Antibody recognition of a clostridial helix-turn-helix domain

A lysine on one helix of the target, a helix-turn-helix domain protein from Clostridium, lay at the heart of the site, its amine paired with acidic side chains of an antibody Fv and its hydrocarbon stem resting against a phenylalanine. A structure prediction model supplied every pose and judged every sequence change, so nothing here was measured.

Target: MIKETRQEKRITQSKLARNLGISKGYLSKLEKHPSLCNPNVNLILKLSKELTVDPVKIFLYFIKEKKN

Starting antibody: VH: QVQLVQSGAEVKKPGSSVKVSCKASGGDFDFFDFSWVRQAPGQGLEWMGRIFPYLGTTNYAQKFQGRVTITADKSTSTAYMELSSLRSEDTAVYYCARDLELDGGKLYLPLYWGQGTLVTVSS VL: DIQMTQSPSSVSASVGDRVTITCRASQGISNYLAWYQQTPGKAPKLLIYAASTLQSGVPSRFSGSGSGTDFTLTISSLQPEDFATYYCQQFYSNPLTFGPGTKVDIK

Modelled complex:
């Protein structure tokens, strides 16, 4: 969902990484391998703001394949 | 690119139900909202409701509340719209659309559309 | 529900003409207005959202303006592929509502 939304809104990976204050490599991992990432609440809120998407949906996206 | 492919045209009798499918490909299905919009012959567009597939949560236009049921099957990336107690005025092309989300989930509008499904209700 | 009206209901124009379509909301909707193009037998296509934001892949001859209750879609130089019906749509509040459409025919 993150990569698709970024592309729909015509935001480059470099621009989004810069606005989030993270490396382009880490953003690539967030987009491709969300189950291997543990973004903190502040990063989820920044993603929501930059992508204009409900932060609850971003949270659910990162936990969707995690086993309890 | 998201592509939406809908089920084929149907001819129904008054009082029956119809269930139209919308299969999504080329993107995440679970985390985007899907709307259903209909268009009667020679008429404008009418929004019916929306689903968020991951949670199965729905919102219906009040006009259709009680007659419309929108569902999603995450395992097949397919949304469904079922309209019951059909009348001749329900004759329309039914579209599914994947919505564009804005303002932190407060605003939505149809962005990518399926090809439409003609439902004819003949008395 | 927010009612949307459009003017004119139809227009005949030549290739290269400037075409202007207006849309009016029954109450203030800020800039939460979208424009769609529909050719016969096809699904609608998003052209503009938030009154003036051009959707990706839409030609720059399309532009939108307005806020509050009055909105305008402009085609600066009509092309053969632009003959279609154009709908405005508010996304300020549910239910989403569409205008009745404006048919643009090539003369």
């Amino acid at each position: 969902m993150i990569k698709e939304t970024r592309q729909e809104k015509r935001i480059t990976q470099s621009k989004l990484a810069r606005n989030l204050g993270i490396s382009k490599g880490y953003l690539s991992k967030l987009e491709k391998h969300p189950s291997l990432c543990n973004p903190n609440v502040n990063l989820i809120l920044k993603l929501s703001k930059e992508l204009t998407v409900d932060p609850v949906k971003i949270f659910l996206y990162f936990i969707k394949e995690k086993k309890n | 690119q998201v592509q939406l492919v809908q089920s084929g045209a149907e001819v129904k009798k008054p009082g029956s139900s119809v269930k139209v499918s919308c299969k999504a490909s080329g993107g995440d299905f679970d985390f985007f909202d899907f709307s259903w919009v209909r268009q009667a012959p020679g008429q404008g567009l009418e929004w019916m409701g929306r689903i968020f597939p991951y949670l199965g949560t729905t919102n219906y236009a009040q006009k259709f509340q009680g007659r419309v049921t929108i569902t999603a099957d995450k395992s097949t990336s397919t949304a469904y719209m079922e309209l019951s107690s059909l009348r001749s005025e329900d004759t329309a092309v039914y579209y599914c659309a994947r919505d564009l989300e804005l303002d932190g989930g407060k605003l939505y509008l149809p962005l990518y559309w399926g090809q439409g499904t003609l439902v004819t209700v003949s008395s | 529900d927010i009612q949307m009206t459009q003017s004119p209901s139809s227009v005949s124009a030549s290739v290269g003409d400037r075409v202007t379509i207006t849309c009016r909301a029954s109450q203030g909707i800020s800039n939460y207005l979208a424009w769609y193009q529909q050719t016969p037998g096809k699904a609608p296509k998003l052209l503009i959202y938030a009154a003036s934001t051009l959707q990706s892949g839409v030609p720059s001859r399309f532009s939108g303006s307005g806020s509050g209750t009055d909105f305008t879609l402009t085609i600066s130089s009509l092309q053969p592929e632009d003959f279609a019906t154009y709908y405005c749509q508010q996304f300020y509040s549910n239910p989403l509502t569409f205008g009745p459409g404006t048919k643009v025919d090539i003369k």

Antibody residues carry H: or L: for the heavy or light chain, target residues have no prefix, and numbering is sequential along each chain. Each round mutated the template, the best design up to that point.

The central lysine, Lys57, met H:Asp33, H:Glu101 and H:Phe52. Along the same helix, Leu60, Tyr61 and Lys64 supported hydrophobic residues of CDR-H1 and CDR-H2. CDR-H1 also covered Met1 and Glu4, CDR-H3 ran from Glu8 and Lys9 to the loop spanning Thr52 to Asp54, and CDR-L2 touched Arg10.

Round 1. H:D28W + H:G105Y ranked far worse. In CDR-H1, H:Asp28 had hydrogen-bonded to the Met1 backbone and, through its own backbone, to Glu4. Tryptophan gave up these bonds to lie against Met1 and Tyr61, while the tyrosine in CDR-H3 reached Pro55. Packing on Glu4, Lys57 and Lys64 was lost elsewhere, suggesting that the added bulk disturbed the fit.

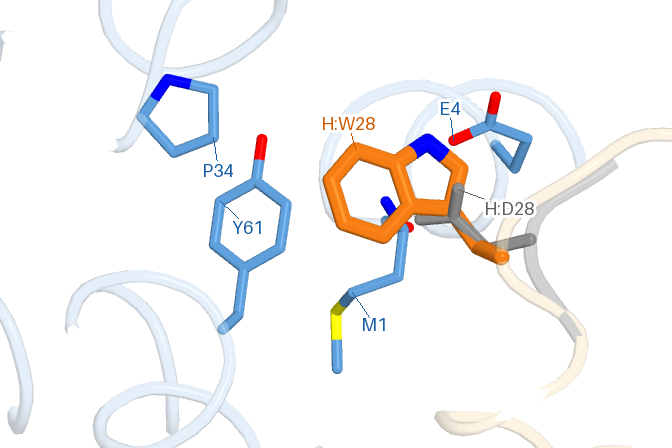
H:D28W near Met1, Glu4 and Tyr61, with the old side chain gray, the new one orange and target residues blue. Here and below, any dashes link polar atoms that lie close in one sampled model; some don't hold up in repeat predictions, and the text doesn't count them.

Round 2. H:D33L + H:L102R + H:G105R + H:L111A had a strongly negative predicted effect. The model could not place the antibody reliably. Leucine cannot replace the salt bridge from H:Asp33 to Lys57, which is one plausible cause. The other three positions, all in CDR-H3, had only grazed the target, and their share is unknown.

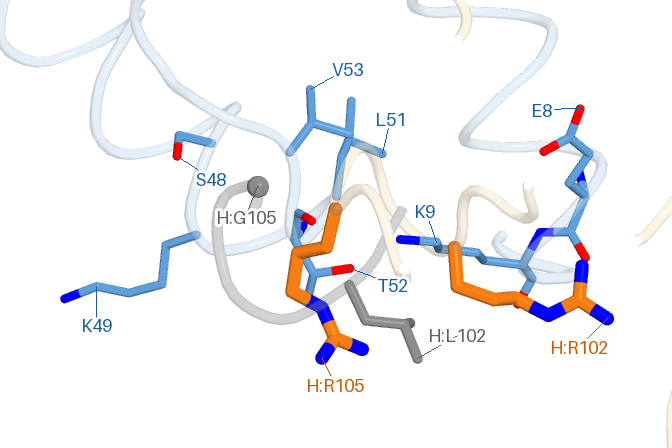
H:G105R and H:L102R laid onto the template's pose, near Glu8, Lys9, Thr52 and Val53.

Round 3. With H:D103N + L:S56I, computed binding went up, and the variant became the template. In CDR-L2, L:Ser56 had rested on Arg10 alone, whereas isoleucine also reached Glu8. A branched hydrocarbon can cover the nonpolar stems of such charged residues. H:Asn103 merely brushed Thr52, as the aspartate had, but removed a negative charge. Either mutation could have contributed.

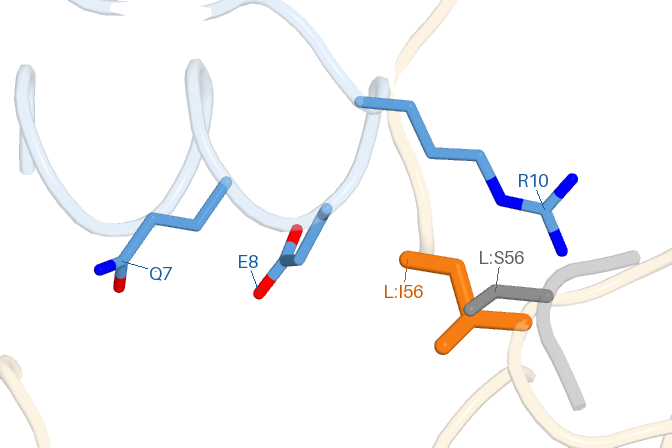
L:S56I beside Gln7, Glu8 and Arg10.

Round 4. H:F32S + H:L102R + H:G104I + H:G105N ranked far below the template. No dependable pose emerged. Serine removed the ring with which H:Phe32 had covered Met1 and Glu4. The remaining mutations altered the CDR-H3 stretch whose backbone bonded to Thr52, and replacing both of its glycines may have restricted the loop's shape.

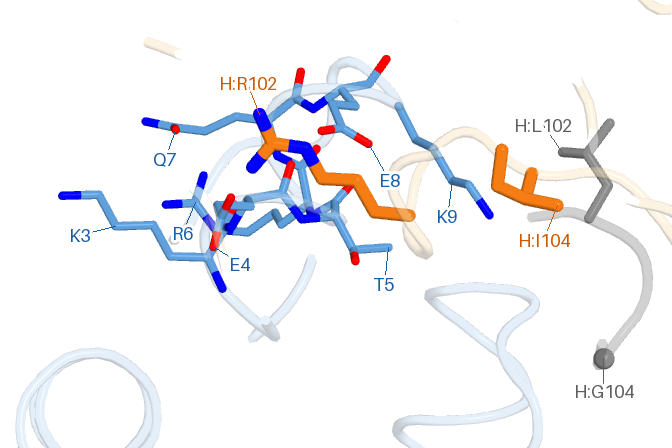
H:G104I and H:L102R laid onto the template's pose, with target residues Lys3 to Lys9.

Round 5. H:D28S + H:L55E + H:G104Y + L:L54I was predicted to bind more weakly. H:Ser28 kept the aspartate's hydrogen bonds and added one to Glu4. H:Tyr104 retained the backbone bond to Thr52 while spreading over Ser48, Lys49, Thr52 and Val53, and L:Ile54 stayed marginal to Arg10. The visible loss was in CDR-H2, where H:Glu55 no longer packed against Leu60. A carboxylate is a poor partner for leucine, which may have outweighed the new contacts.

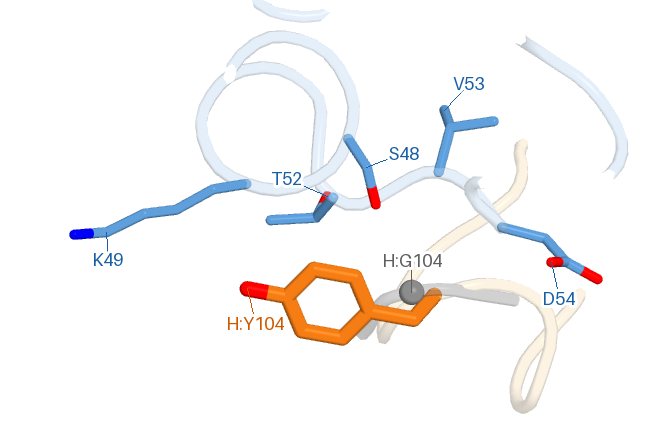
H:G104Y beside Ser48, Lys49, Thr52 and Val53.

Round 6. H:D28W + H:Y54M lowered computed binding. Tryptophan again traded hydrogen bonds for contact with Met1 and Tyr61. In CDR-H2, H:Tyr54 had spanned Leu60 and Lys64, but methionine held only Lys64. H:Leu55 also left Leu60, H:Phe32 left Glu4, and H:Tyr108 lost a hydrogen bond that it made to Lys57 in the template. Both mutations may have loosened the surrounding fit.

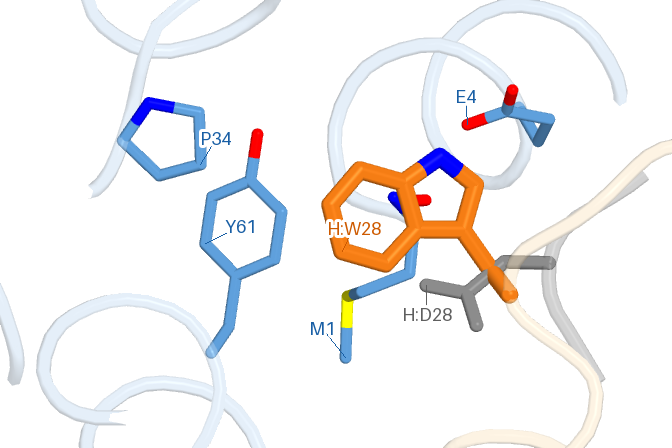
H:D28W with Met1, Glu4 and Tyr61.

Round 7. H:G27T ranked better and was carried forward. The CDR-H1 glycine had scarcely reached Glu4, while threonine formed a hydrogen bond with it. A small hydroxyl-bearing side chain suits an exposed carboxylate, and since this mutation stood alone, the new bond is the likeliest source of the gain.

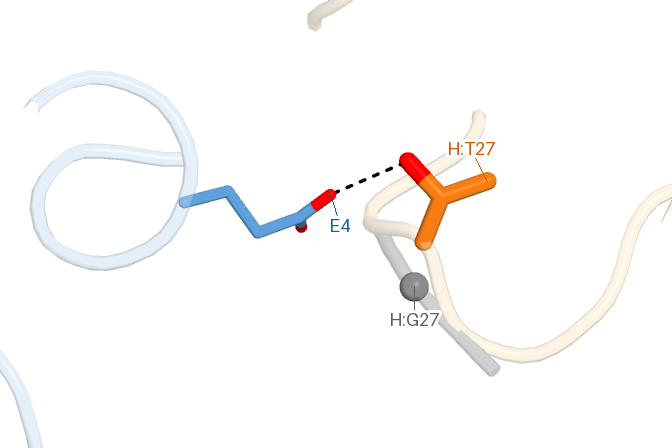
H:G27T next to Glu4.

Round 8. For H:T27H + H:F32H + H:G105Y + L:I56W, the predicted effect was strongly negative. The pose became too uncertain to read. The variant had replaced the threonine bonded to Glu4, made the ring over Met1 more polar, and added bulk both in CDR-H3 and beside Glu8 and Arg10. These effects could not be separated.

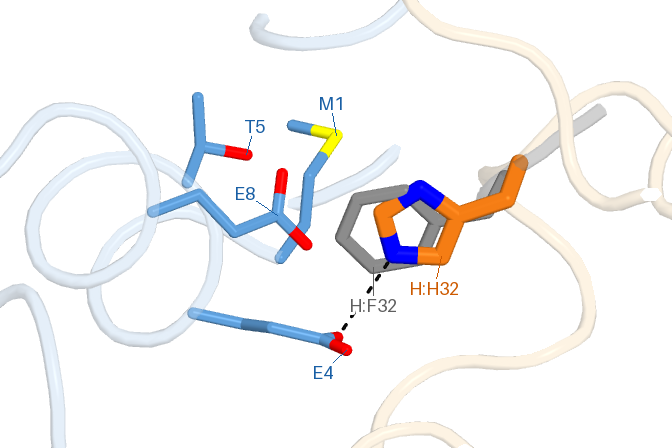
H:F32H with Met1, Glu4, Thr5 and Glu8.

Round 9. H:G105Y alone ranked worse. The glycine had skimmed the loop from Thr52 to Asp54. Tyrosine gained contact with Pro55, but H:Glu101 stopped packing on Lys57. This position may need glycine's small size or backbone freedom, which would help explain rounds 1 and 8, where the same mutation appeared.

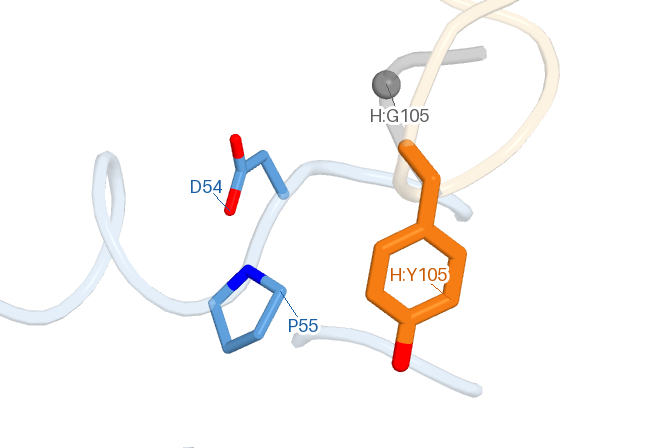
H:G105Y near Asp54 and Pro55.

Round 10. H:F32A + H:Y54F + H:G104Y + L:I56S was predicted to bind much more weakly. H:Ala32 lost the phenylalanine's hold on Met1 and Glu4, and L:Ser56 left Glu8 and hardly met Arg10. By contrast, H:Phe54 preserved the contacts with Leu60 and Lys64, H:Tyr104 added packing around Thr52, and H:Leu100 settled on Glu8. The two shortened side chains were therefore the likelier causes.

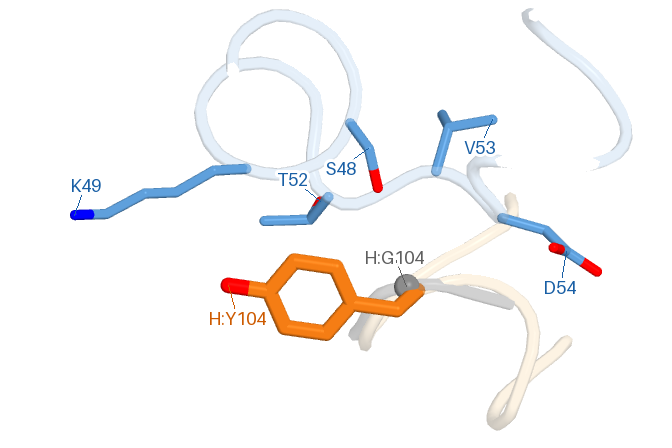
H:G104Y alongside Ser48, Lys49 and Thr52.

Round 11. Computed binding went down with H:F52R + H:G104R + L:Y49N + L:Q55L. In CDR-H2, arginine replaced the ring against Lys57 and only brushed Asp54; a positive charge probably sat badly so near the lysine. H:Phe31 and H:Tyr54 gained contact with Lys57, but CDR-H2 lost its packing on Leu60 and Lys64. H:Arg104 kept the backbone bond to Thr52 and lay against Thr52 and Val53. Both light-chain positions had little or no target contact before or after.

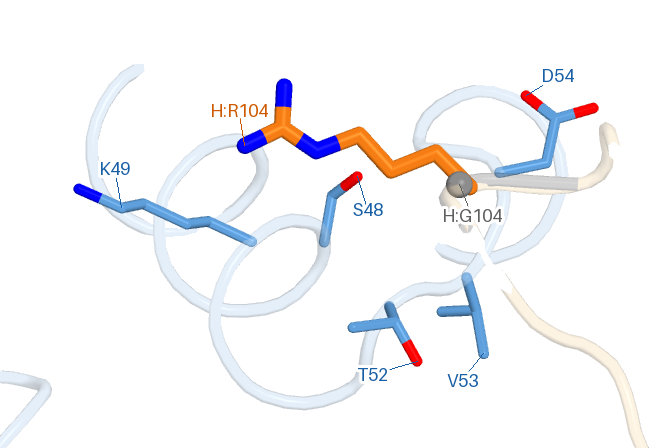
H:G104R near Thr52, Val53 and Asp54.

Round 12. H:L102M left the ranking essentially unchanged and was not retained. Leucine and methionine both sat at the fringe of Lys9 and Thr52. Exchanging similar hydrophobic side chains made little difference where neither was closely engaged.

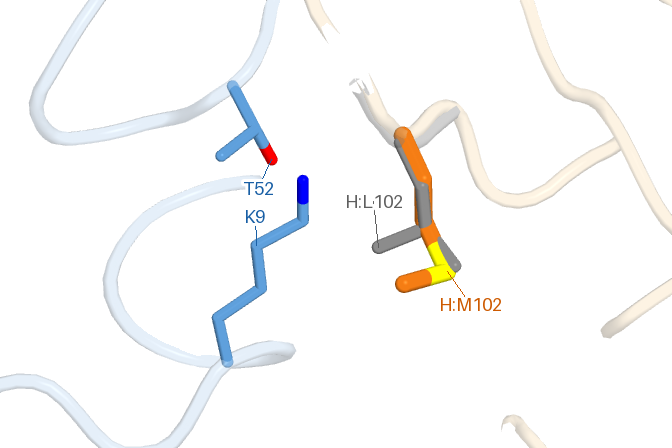
H:L102M near Lys9 and Thr52.

Round 13. H:F31Y + H:L100K + H:G105M + H:Y108E ranked far worse. The model found no convincing arrangement for the complex. The mutations added a hydroxyl to the ring lying among Met1, Leu60, Tyr61 and Lys64, put a positive charge near Glu8 and Lys9, replaced H:Gly105, and removed the tyrosine bonded to Lys57. No single cause could be assigned.

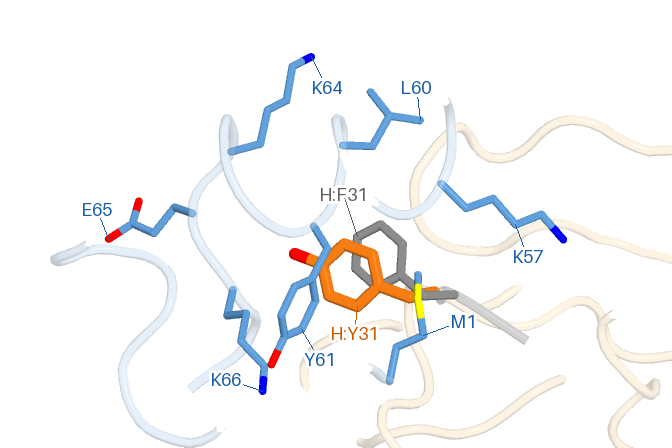
H:F31Y among Met1, Leu60, Tyr61 and Lys64.

Round 14. H:N103Y + H:Y108Q had a negative predicted effect. At H:103, the larger side chain still only grazed Thr52. H:Gln108 made no lasting contact, so the tyrosine's hydrogen bond to Lys57 disappeared. Glutamine can accept such a bond, but it may have lacked the ring's reach and rigidity.

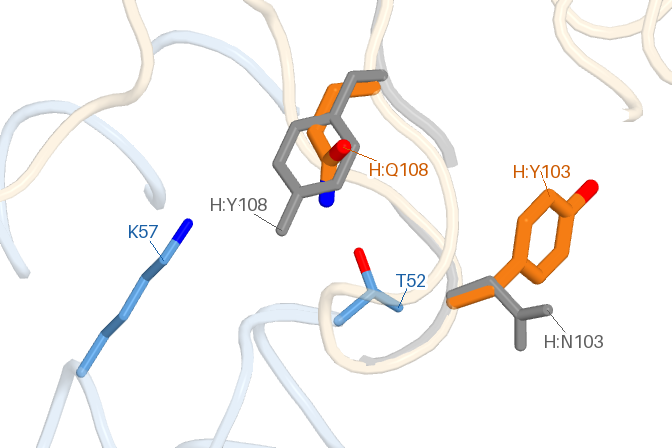
H:N103Y and H:Y108Q with Thr52 and Lys57.

Round 15. H:D99L + H:L102M + H:G104R + H:L107G was predicted to bind more tightly and became the template. H:Arg104 added packing on Thr52 and Val53 to the existing backbone bond. H:Met102 remained peripheral, and neither H:99 nor H:107 held the target before or after. Elsewhere, H:Leu100 packed on Glu8 and Lys9 and the H:Glu101 backbone bonded to Thr52, although H:Glu101 lost its packing on Lys57 and L:Ile56 left Glu8. CDR-H3 may have settled differently as a whole. The arginine cannot take sole credit, having also appeared in the lower-ranked variant of round 11.

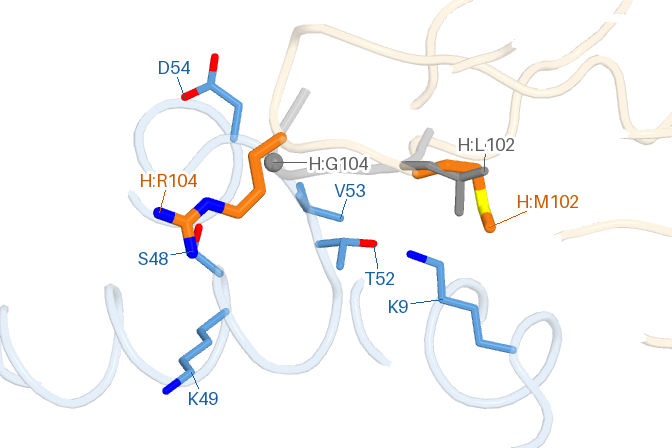
H:G104R and H:L102M with Lys9, Thr52 and Val53.

Round 16. With H:F31L, computed binding stayed about level, and the template was kept. Leucine met the same residues as phenylalanine, namely Met1, Leu60, Tyr61 and Lys64. H:Asp28 and H:Asp30 gained salt bridges to Lys64, while H:Glu101 lost its backbone bond to Thr52. This patch appeared to need hydrophobic bulk, though not necessarily a ring.

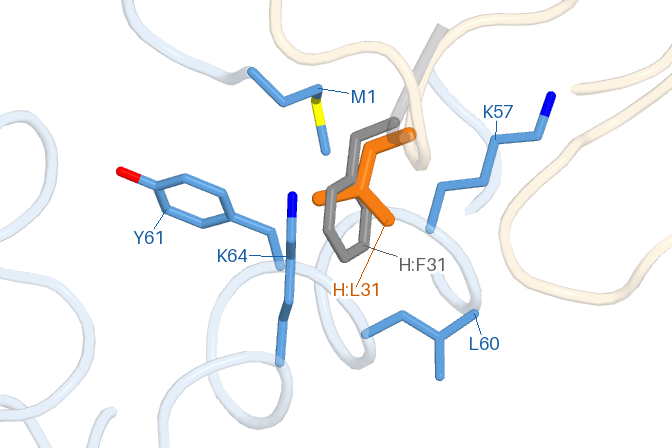
H:F31L among Met1, Leu60, Tyr61 and Lys64.

Round 17. H:T27K + H:D33E + H:L111K + H:Y112N sent computed binding sharply down. H:Glu33 preserved the salt bridge to Lys57, but H:Lys27 lost the hydrogen bond to Glu4. In the template, H:Leu111 and H:Tyr112 had packed on Glu8, with the tyrosine also hydrogen-bonding to it; their replacements hardly reached it. H:Leu100 came away from Glu8 and Lys9, and H:Asp28 lost its bond to Glu4. New contacts with Ser48, Tyr61 and Lys64 did not compensate. Placing lysines near the glutamates was apparently no substitute for close fit.

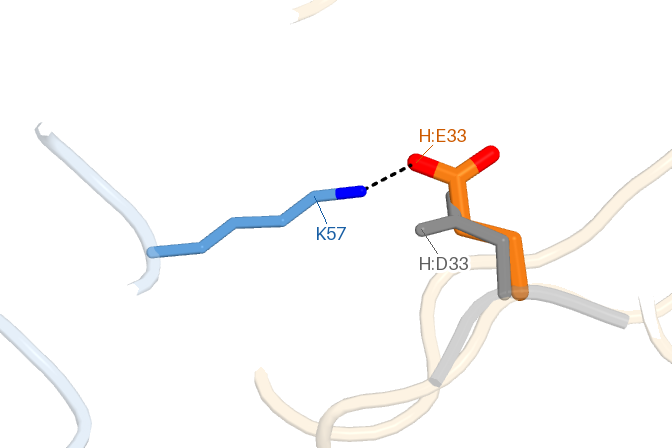
H:D33E beside Lys57.

The best design was that of round 15, which ranked far better than the start and had a confidently predicted interface. It carried H:G27T + H:D99L + H:L102M + H:D103N + H:G104R + H:L107G + L:S56I.

Final antibody: VH: QVQLVQSGAEVKKPGSSVKVSCKASGTDFDFFDFSWVRQAPGQGLEWMGRIFPYLGTTNYAQKFQGRVTITADKSTSTAYMELSSLRSEDTAVYYCARLLEMNRGKGYLPLYWGQGTLVTVSS VL: DIQMTQSPSSVSASVGDRVTITCRASQGISNYLAWYQQTPGKAPKLLIYAASTLQIGVPSRFSGSGSGTDFTLTISSLQPEDFATYYCQQFYSNPLTFGPGTKVDIK

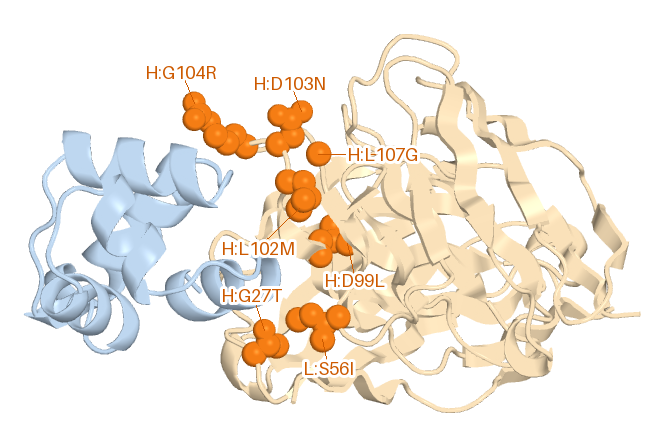
The final complex, with the target pale blue, the antibody pale orange and the side chains that differ from the start as orange spheres.

Against this target, the predictions favored surrounding Lys57 with acids at H:33 and H:101, a phenylalanine at H:52 and a hydrogen-bonding tyrosine at H:108. For the patch formed by Met1, Leu60, Tyr61 and Lys64, they favored hydrophobic side chains: phenylalanine or leucine at H:31, rings at H:32 and H:54, and leucine at H:55.

Glu4 was best served by small polar residues at H:27 and H:28, with threonine at H:27 the only gain traced to a single mutation. In the best design, Glu4 and Glu8 both paired with H:Arg98, and Glu8 was enclosed by H:Leu100, H:Leu111 and H:Tyr112. Isoleucine at L:56 covered Arg10, while H:104 bonded to Thr52 through its backbone and had room for arginine.

The predictions argued against replacing H:Gly105 and, with less certainty because those mutations came in groups, against tryptophan at H:28, shortening H:Phe32, charges at H:52 or H:55, and stripping the packing around Glu8. Extra contacts seldom made up for the loss of established ones.